# Mutations in an antibody Fv directed at cathepsin B

The target is cathepsin B from Hexamita inflata: MKEYNEISYQDMPVNEMQQALVKGPITAVFNVYEDFMFYTGGIYEHVYGQLLDYHRAEVVGYDEEAGVEYWKIKLSFGPDFGEKGFVKIAKGQNECQIESYAISYDV

The starting Fv, numbered sequentially along each chain: VH: QVQLVQSGSEVKKPGASVTVSCKASGYEYPILANHWVRQAPGQGLEWIGWIFASLGKKNYGQKFEDRVSMTRETSISTAYMELRSLRSDDTAVYYCLTFEFVQPVLNMYWGQGTLVTVSS VL: DIQMTQSPSTLSASVGDRVTITCRASQTIKTEVAWYQQKPGKAPNILIYKAKRRRNGVPARFSGGGSGTEFTLTISGLQPDDFATYYCQQGYGQEDTFGQGTKVEIK

Predicted structure:
Amino acid sequence: MKEYNEISYQDMPVNEMQQALVKGPITAVFNVYEDFMFYTGGIYEHVYGQLLDYHRAEVVGYDEEAGVEYWKIKLSFGPDFGEKGFVKIAKGQNECQIESYAISYDV
Amino acid sequence: QVQLVQSGSEVKKPGASVTVSCKASGYEYPILANHWVRQAPGQGLEWIGWIFASLGKKNYGQKFEDRVSMTRETSISTAYMELRSLRSDDTAVYYCLTFEFVQPVLNMYWGQGTLVTVSS
Amino acid sequence: DIQMTQSPSTLSASVGDRVTITCRASQTIKTEVAWYQQKPGKAPNILIYKAKRRRNGVPARFSGGGSGTEFTLTISGLQPDDFATYYCQQGYGQEDTFGQGTKVEIK
């Protein structure tokens, strides 16, 4: 029987998250703010509203758009939320604490 | 372009309830959340609450918490706000609003307002 | 419960003037403040969010400042279209509380 090893980082360097993604999606915990309710597309960064909760979500990749780097996040809010159920969160500035709690599992 | 169309004006007696509807159209992306705000004649803005369908969450101002209910019918892009046990100081224009947030662009859309008058 | 206190309640000014509206929060709200403009008979419209970020299309003469408990909206070079009522709003607490408003009138 295979066991997964949980690896948790506090203030994980971006390069470690990127390396973990080579092996597959990773779990992150990020702050969900009130303005997130209205996210419809683009690279998200928090601009107003209260902290509602924190949310575990799947980081599936990273890329750059118009000179702005981002994490691609898959959510379980259904395909109507964001970009067909995905959100792009700004990368490299610990936006919504996305780079403070990343969890990967080794097989 | 997003448009929010609210139900028509209402005249109510103290102790009654009112439900205001807010239908969205012209959107590129489904509308999943709304705020509700009111403004009494000659007064400032007062936040009532918000509803967010994706998390199943609602948040009501403490002043309204025991009298207000917010729901959404996402399939017809319509939000509802019910205010119960009406008093004369509930006379106001009630607005629904939403945002369309495609970074870096933030657009804000308001309904036309619904006047609710509470009088004997 | 976070209270927002605006000052002044009414401000008389001439076209071309520089005016400053102040909003004070009863506790720290970091940068979670928005500013709205409302003209008579119209719904309000957002000008500034996250204390200093202008909504796309808002003229550069509008600027926001402050953090913590003290916030400002400054209009540099008032135009005729700027005579309106202005509201601050906090989004840090459980409720999205508005200030009581500041009416900017022609002198």
């Amino acid at each position: 029987m295979k066991e997964y090893n949980e690896i948790s980082y506090q203030d994980m360097p971006v390069n470690e998250m990127q390396q973990a993604l080579v092996k597959g999606p990773i779990t992150a915990v990020f702050n969900v703010y009130e303005d997130f309710m209205f996210y419809t597309g683009g690279i998200y960064e928090h601009v107003y509203g209260q902290l509602l909760d924190y949310h575990r979500a799947e980081v599936v990749g990273y890329d750059e758009e118009a000179g702005v780097e981002y994490w691609k996040i898959k959510l379980s809010f259904g395909p109507d939320f964001g970009e067909k159920g995905f959100v792009k969160i700004a990368k490299g500035q610990n936006e919504c604490q996305i780079e403070s709690y990343a969890i990967s599992y080794d097989v | 372009q997003v448009q929010l169309v609210q139900s028509g004006s209402e005249v109510k007696k103290p102790g009654a309830s009112v439900t205001v509807s807010c239908k969205a159209s012209g959107y590129e992306y489904p509308i999943l959340a709304n705020h509700w705000v009111r403004q009494a004649p000659g007064q400032g803005l007062e936040w009532i609450g918000w509803i967010f369908a994706s998390l199943g969450k609602k948040n009501y101002g403490q002043k309204f918490e025991d009298r207000v209910s917010m729901t959404r019918e996402t399939s017809i892009s319509t939000a509802y706000m019910e205010l119960r046990s009406l008093r004369s100081d509930d006379t106001a224009v009630y607005y629904c609003l939403t945002f369309e947030f495609v970074q870096p662009v933030l657009n804000m859309y308001w309904g036309q307002g619904t006047l609710v008058t509470v009088s004997s | 419960d976070i209270q927002m206190t605006q000052s002044p309640s009414t401000l008389s000014a001439s076209v071309g003037d520089r005016v400053t509206i102040t909003c004070r929060a009863s506790q720290t709200i970091k940068t979670e403040v928005a500013w709205y403009q409302q003209k008579p008979g119209k719904a309000p419209n957002i000008l500034i969010y996250k204390a200093k970020r202008r909504r796309n299309g808002v003229p550069a003469r509008f600027s926001g400042g402050g953090s913590g408990t003290e916030f400002t909206l400054t209009i540099s070079g008032l135009q005729p279209d700027d005579f309106a009522t202005y509201y601050c709003q906090q989004g840090y607490g459980q409720e999205d509380t508005f200030g009581q408003g500041t009416k900017v009138e022609i002198k």

All structures and outcomes here are model predictions rather than experimental results.

## Heavy-chain Leu52 and light-chain Val32

Mutating heavy-chain phenylalanine 52 to leucine and light-chain glutamate 32 to valine brings a predicted loss in engagement. In the baseline, the CDR-H2 phenylalanine rests against target Met37 and Phe81, while the CDR-L1 glutamate hydrogen-bonds to target His46 and the Gly49 backbone. Valine's side chain cannot form such bonds, but the variant has no reliable pose to confirm a cause.

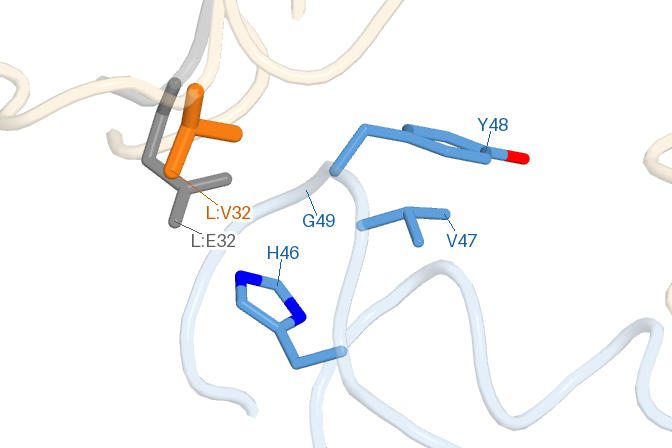
Light-chain glutamate 32 to valine, overlaid on the earlier pose, with the old side chain gray, the new one orange and target His46 to Gly49 blue. Only one of the repeated predictions is pictured each time, with dashes for its possible hydrogen bonds; only those that persist from model to model count as bonds in the text.

## Light-chain Phe53 and Ile91

With light-chain arginine 53 to phenylalanine and glycine 91 to isoleucine, the Fv is likely a poorer binder than the baseline. The first mutation removes a salt bridge to target Glu45; the second adds bulk where CDR-L3 pairs with the target Gln50 backbone. The variant's placement is uncertain.

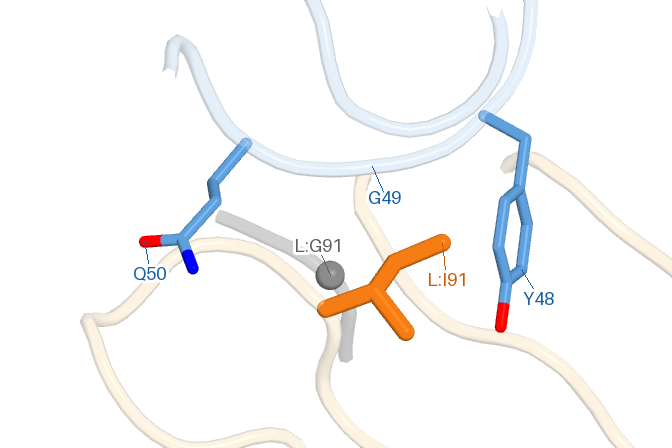
Light-chain glycine 91 to isoleucine, beside target Tyr48, Gly49 and Gln50.

## Heavy-chain Leu54 and Asp57

After heavy-chain serine 54 to leucine and lysine 57 to aspartate, the modelled interface is plausibly less stable. The serine lies against target Phe77, and the lysine grazes target Asp53. Aspartate might repel that acid, although no dependable pose emerges.

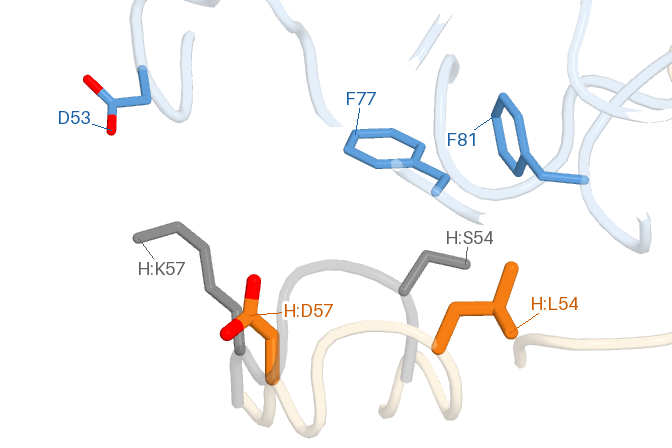
Heavy-chain serine 54 to leucine and lysine 57 to aspartate, with target Asp53, Phe77 and Phe81.

## Heavy-chain Asp30, Tyr50 and Tyr99, and light-chain Tyr50

This round combines heavy-chain proline 30 to aspartate, tryptophan 50 to tyrosine and phenylalanine 99 to tyrosine with light-chain lysine 50 to tyrosine, and predicted engagement falls. The new aspartate may clash in charge with target Asp80, while the smaller heavy-chain Tyr50 replaces a ring spanning target Glu34, Met37 and Leu52. Without a trustworthy pose, the cause stays open.

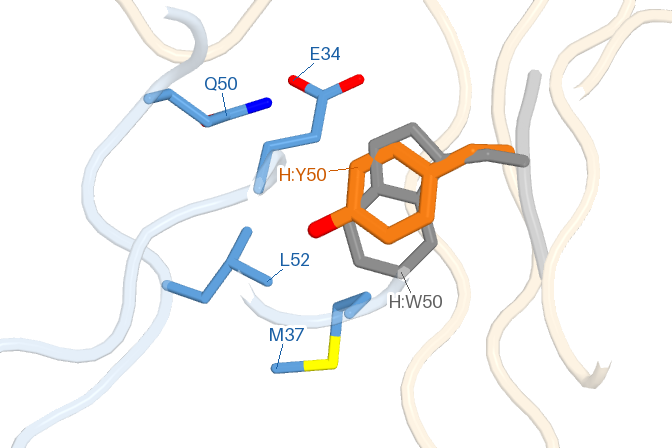
Heavy-chain tryptophan 50 to tyrosine, with target Glu34, Met37, Gln50 and Leu52.

## Heavy-chain Trp34 and light-chain Leu50

Heavy-chain asparagine 34 to tryptophan with light-chain lysine 50 to leucine gives a binder expected to trail the baseline. The asparagine only brushes target Phe38, whereas the lysine hydrogen-bonds to the target backbone at His46 and Val47. Leucine lacks the side-chain donor, but the model cannot place this variant securely.

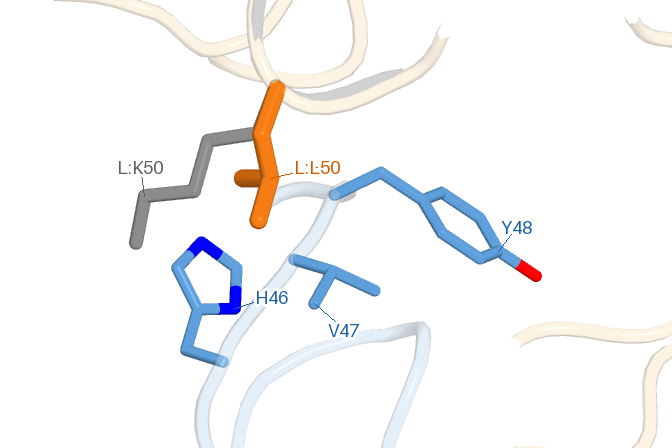
Light-chain lysine 50 to leucine, overlaid on the earlier pose beside target His46, Val47 and Tyr48.

## Heavy-chain Glu34, Ile52, Asp55 and His102

Following heavy-chain asparagine 34 to glutamate, phenylalanine 52 to isoleucine, leucine 55 to aspartate and valine 102 to histidine, the interface is predicted to be less stable. No clear pose results. The baseline leucine leans on target Phe77, a nonpolar partner that probably suits aspartate poorly.

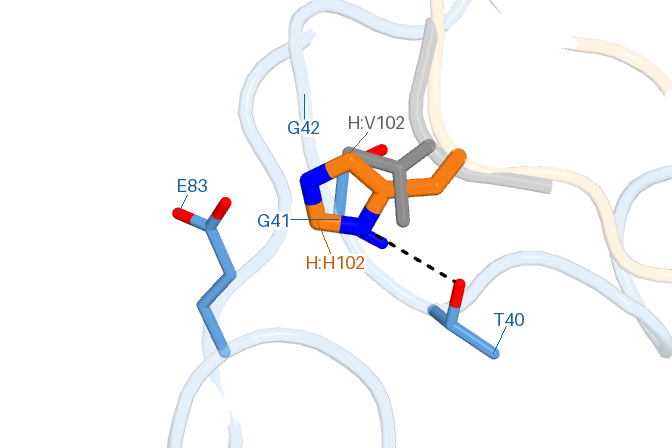
Heavy-chain valine 102 to histidine, with target Thr40, Gly41, Gly42 and Glu83.

## Heavy-chain Arg29 and Tyr102

The predicted outcome of heavy-chain tyrosine 29 to arginine and valine 102 to tyrosine is a large improvement, and the pair enters the baseline. In CDR-H1, arginine keeps little of the old contact with target Thr40. In CDR-H3, tyrosine covers target Phe38 and Thr40, where valine met Thr40 and Gly41. The pose also shifts, bringing heavy-chain Leu32 onto target Met37 and Phe38 and letting heavy-chain Trp50 hydrogen-bond to target Gln50. This reseating may matter as much as either side chain.

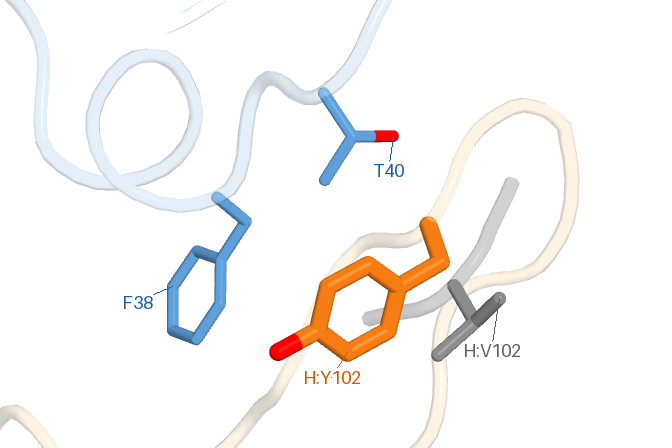
Heavy-chain valine 102 to tyrosine beside target Phe38 and Thr40, with the old binder overlaid on the new pose.

## Heavy-chain Thr32, Asn103 and Gly104, and light-chain Val91

Heavy-chain leucine 32 to threonine, glutamine 103 to asparagine and proline 104 to glycine, with light-chain glycine 91 to valine, likely make a better predicted binder; all four are kept. Threonine gives up the leucine's packing. Asparagine retains a hydrogen bond to the target Ile43 backbone and adds backbone pairing with target Gly41 and packing on Gly42, perhaps helped by the flexible glycine beside it. Valine fills space against target Tyr48 and Gly49. Heavy-chain Arg29 now bonds to the backbone of target Asp80 and Gly82.

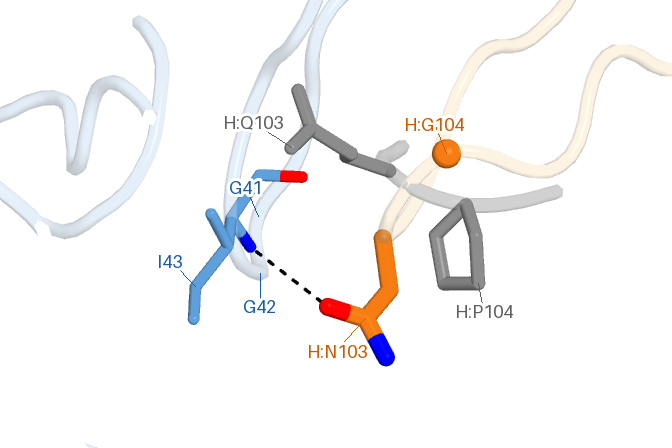
Heavy-chain glutamine 103 to asparagine and proline 104 to glycine near target Gly41 to Ile43, with the old binder overlaid on the new pose.

## Heavy-chain Thr29, Met52 and Glu57

With heavy-chain arginine 29 to threonine, phenylalanine 52 to methionine and lysine 57 to glutamate, the computed interface is plausibly less stable. Methionine preserves the phenylalanine's contacts, so the other mutations are likelier causes. Threonine loses the arginine's backbone bonds, and glutamate abandons target Leu52 and Asp53, possibly through repulsion.

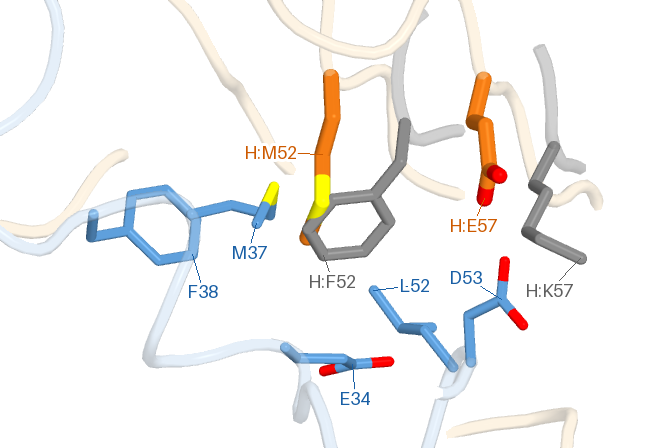
Heavy-chain phenylalanine 52 to methionine and lysine 57 to glutamate, with target Glu34, Met37, Phe38, Leu52 and Asp53.

## Heavy-chain Gly98 and Gln103

Heavy-chain threonine 98 to glycine and asparagine 103 to glutamine reduce predicted engagement. The threonine scarcely reaches the target, though it may support CDR-H3. Glutamine keeps contact with target Gly41 and Gly42 but misses the Ile43 backbone, suggesting that the shorter amide better fits the current loop.

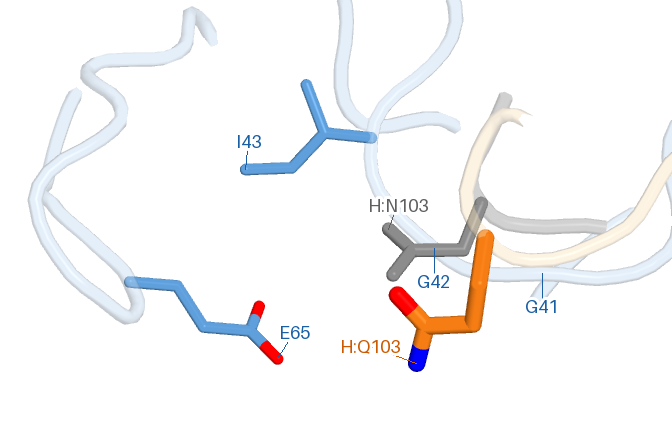
Heavy-chain asparagine 103 to glutamine, with target Gly41 to Ile43 and Glu65.

## Heavy-chain Met99 and Leu100, and light-chain Ser91

Heavy-chain phenylalanine 99 to methionine and glutamate 100 to leucine, with light-chain valine 91 to serine, leave predicted binding on par with the baseline, which stands. Methionine still meets target Phe38 and Tyr48, and leucine gains target Thr40. Serine trades packing on target Tyr48 for a hydrogen bond to the Gly49 backbone, apparently an even exchange overall.

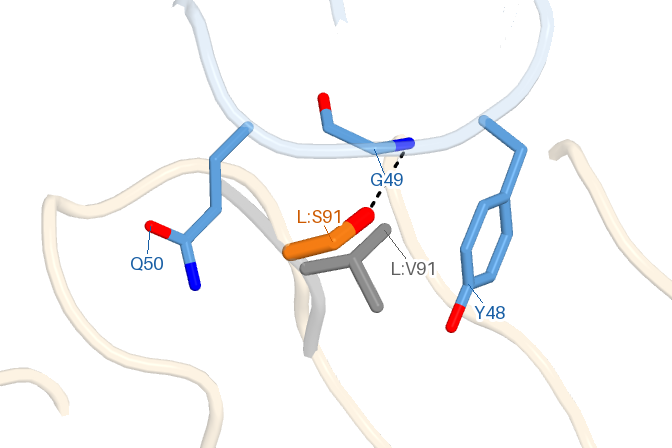
Light-chain valine 91 to serine, beside target Tyr48, Gly49 and Gln50.

## Heavy-chain Gln29, Ile98 and Gly103, and light-chain Phe49

After heavy-chain arginine 29 to glutamine, threonine 98 to isoleucine and asparagine 103 to glycine, plus light-chain tyrosine 49 to phenylalanine, the modelled interface weakens. Phenylalanine still touches target Val47, and isoleucine makes no lasting contact. Glutamine settles on target Phe38 and Thr40 without the arginine's hydrogen bonds, while glycine retains only the pairing with target Gly41. These lost bonds may explain the decline.

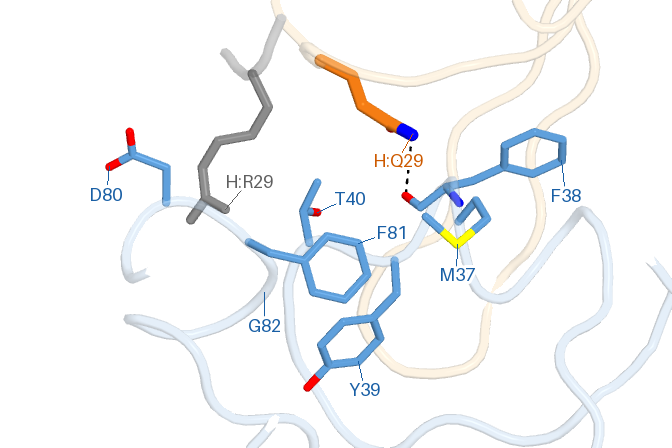
Heavy-chain arginine 29 to glutamine, with target Met37 to Thr40 and Asp80 to Gly82.

## Heavy-chain Val54, Met99 and Glu102, and light-chain Thr32

Heavy-chain serine 54 to valine, phenylalanine 99 to methionine and tyrosine 102 to glutamate, with light-chain glutamate 32 to threonine, cause a large predicted loss. Valine gains target Phe77 and Phe81, and methionine again preserves its position's contacts. Suspicion therefore falls on glutamate, which covers target Gly41 but no longer Gly42, and on threonine, which loses the hydrogen bond to target His46.

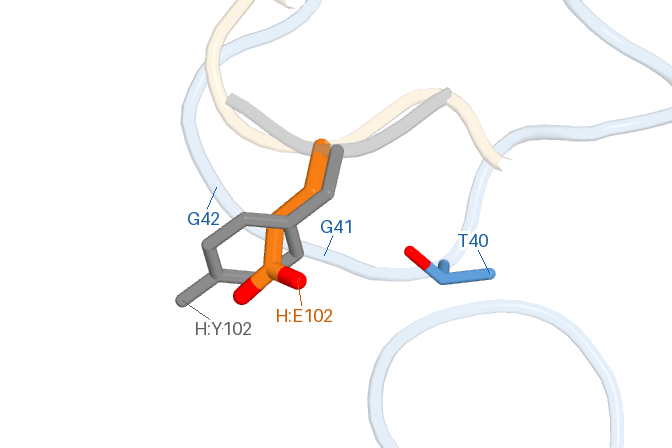
Heavy-chain tyrosine 102 to glutamate, beside target Thr40, Gly41 and Gly42.

## Heavy-chain Leu103, Ala104 and Phe106, and light-chain Ala91

Heavy-chain asparagine 103 to leucine, glycine 104 to alanine and leucine 106 to phenylalanine, with light-chain valine 91 to alanine, yield a much poorer predicted binder. Phenylalanine adds target Asp35 and Val47, and the light-chain alanine keeps the valine's contacts. Leucine, however, loses target Gly42 and the Ile43 hydrogen bond, and the neighboring alanine may restrict the loop. The contacts only partly explain so large a drop.

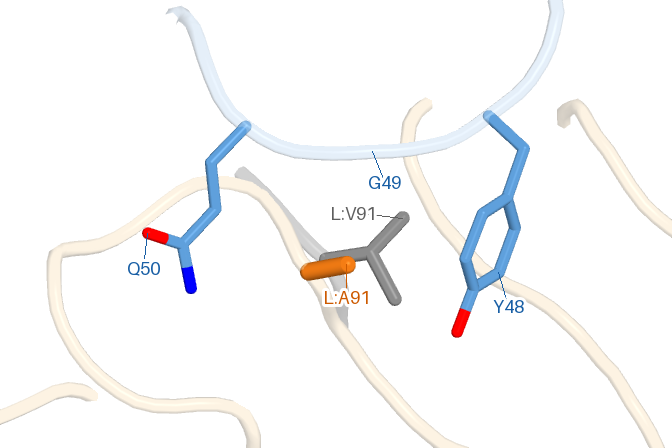
Light-chain valine 91 to alanine, beside target Tyr48, Gly49 and Gln50.

## Heavy-chain Met55 and Val99, and light-chain Lys53

With heavy-chain leucine 55 to methionine and phenylalanine 99 to valine, and light-chain arginine 53 to lysine, the predicted interface is less stable. Methionine moves from target Met37 and Leu52 to Val32 and Phe77, and valine loses target Tyr48. Lysine keeps the charge but not the salt bridge to target Glu45, perhaps for lack of reach. Heavy-chain His35 and Trp50 also lose their hydrogen bonds.

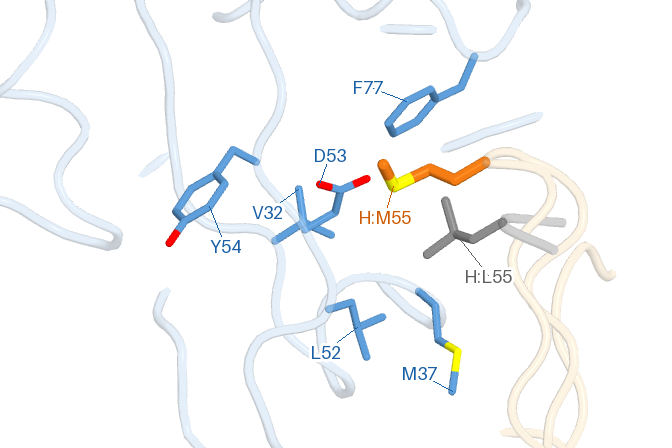
Heavy-chain leucine 55 to methionine, with target Val32, Met37, Leu52 to Tyr54 and Phe77.

## Heavy-chain Ala99 and Leu100

Heavy-chain phenylalanine 99 to alanine and glutamate 100 to leucine leave predicted engagement about unchanged, so the baseline remains. Alanine keeps target Phe38 but loses Tyr48, while leucine again reaches target Thr40. The ring seems dispensable, at least alongside this leucine.

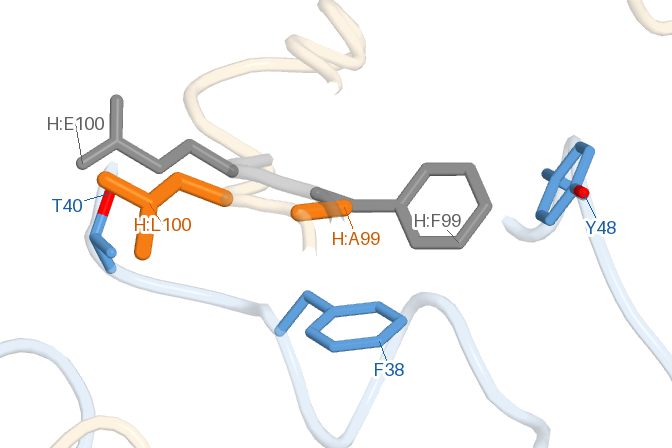
Heavy-chain phenylalanine 99 to alanine and glutamate 100 to leucine, with target Phe38, Thr40 and Tyr48.

## Heavy-chain Tyr29, Phe31 and Asn101

Heavy-chain arginine 29 to tyrosine, isoleucine 31 to phenylalanine and phenylalanine 101 to asparagine give a binder expected to surpass the baseline, and all three are adopted. The restored tyrosine now covers target Phe38 to Thr40 and Phe81, bonding to the Tyr39 and Gly82 backbone. Where isoleucine had no stable contact, phenylalanine meets target Met37, Phe77, Asp80 and Phe81. Asparagine keeps the backbone pairing with target Phe38 and Thr40, gives up Val47, and adds hydrogen bonds to Asp35 and the Glu45 backbone. Rings seem to suit the greasy patch and an amide the polar site, though their contributions are inseparable.

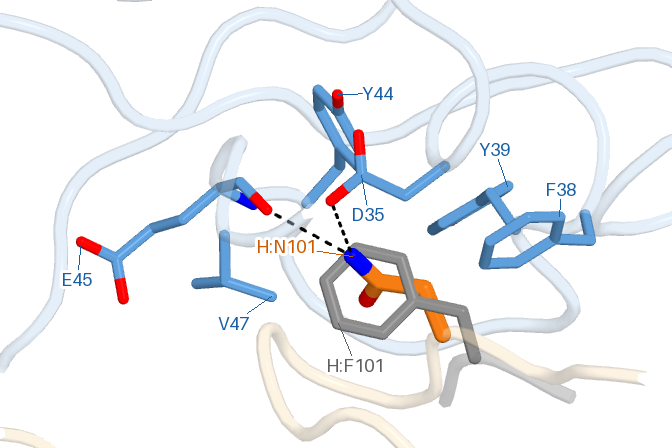
Heavy-chain phenylalanine 101 to asparagine, with target Asp35, Phe38, Tyr39, Tyr44, Glu45 and Val47.

## Heavy-chain Ser102, and light-chain Gly49 and Trp92

After heavy-chain tyrosine 102 to serine, with light-chain tyrosine 49 to glycine and tyrosine 92 to tryptophan, the modelled interface is plausibly less stable. Serine bonds to target Thr40 but uncovers Gly41 and Gly42, glycine nearly loses target Val47, and tryptophan finds no steady partner. Reduced packing is a likely cause.

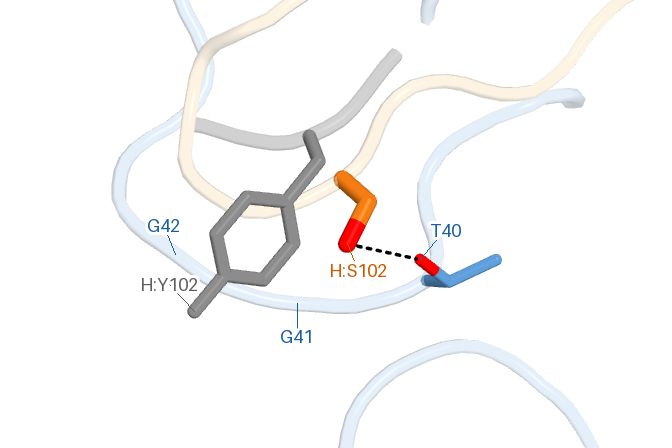
Heavy-chain tyrosine 102 to serine, beside target Thr40, Gly41 and Gly42.

## What the predictions favor

The best design carries heavy-chain Phe31, Thr32, Asn101, Tyr102, Asn103 and Gly104, and light-chain Val91. It is predicted to bind far better than the starting Fv, with a confidently modelled interface.

Its sequence is: VH: QVQLVQSGSEVKKPGASVTVSCKASGYEYPFTANHWVRQAPGQGLEWIGWIFASLGKKNYGQKFEDRVSMTRETSISTAYMELRSLRSDDTAVYYCLTFENYNGVLNMYWGQGTLVTVSS VL: DIQMTQSPSTLSASVGDRVTITCRASQTIKTEVAWYQQKPGKAPNILIYKAKRRRNGVPARFSGGGSGTEFTLTISGLQPDDFATYYCQQVYGQEDTFGQGTKVEIK

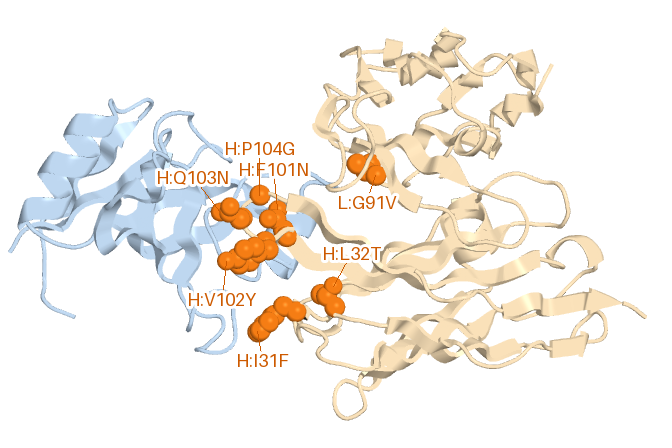
The final complex, with the target pale blue, the binder pale orange and side chains that differ from the start as orange spheres.

Because every round combines mutations, individual preferences remain inferences. The predictions favor aromatic side chains at heavy-chain positions 29, 31, 50 and 52, covering target Met37, Phe38, Leu52, Phe77 and Phe81 between them. Along the target loop from Thr40 to Glu45, they favor short hydrogen-bonding amides at heavy-chain positions 101 and 103, a ring at 102 over the target's glycines, and flexibility at 104.

In the light chain, the favored residues are Glu32 for target His46, Arg53 for target Glu45, a ring at 49 for target Val47, and a small side chain at 91. Heavy-chain position 99 appears tolerant. The changes to avoid are those that strip these polar partners, shrink heavy-chain Tyr102, or put acids in CDR-H2 near target Asp53 and Phe77.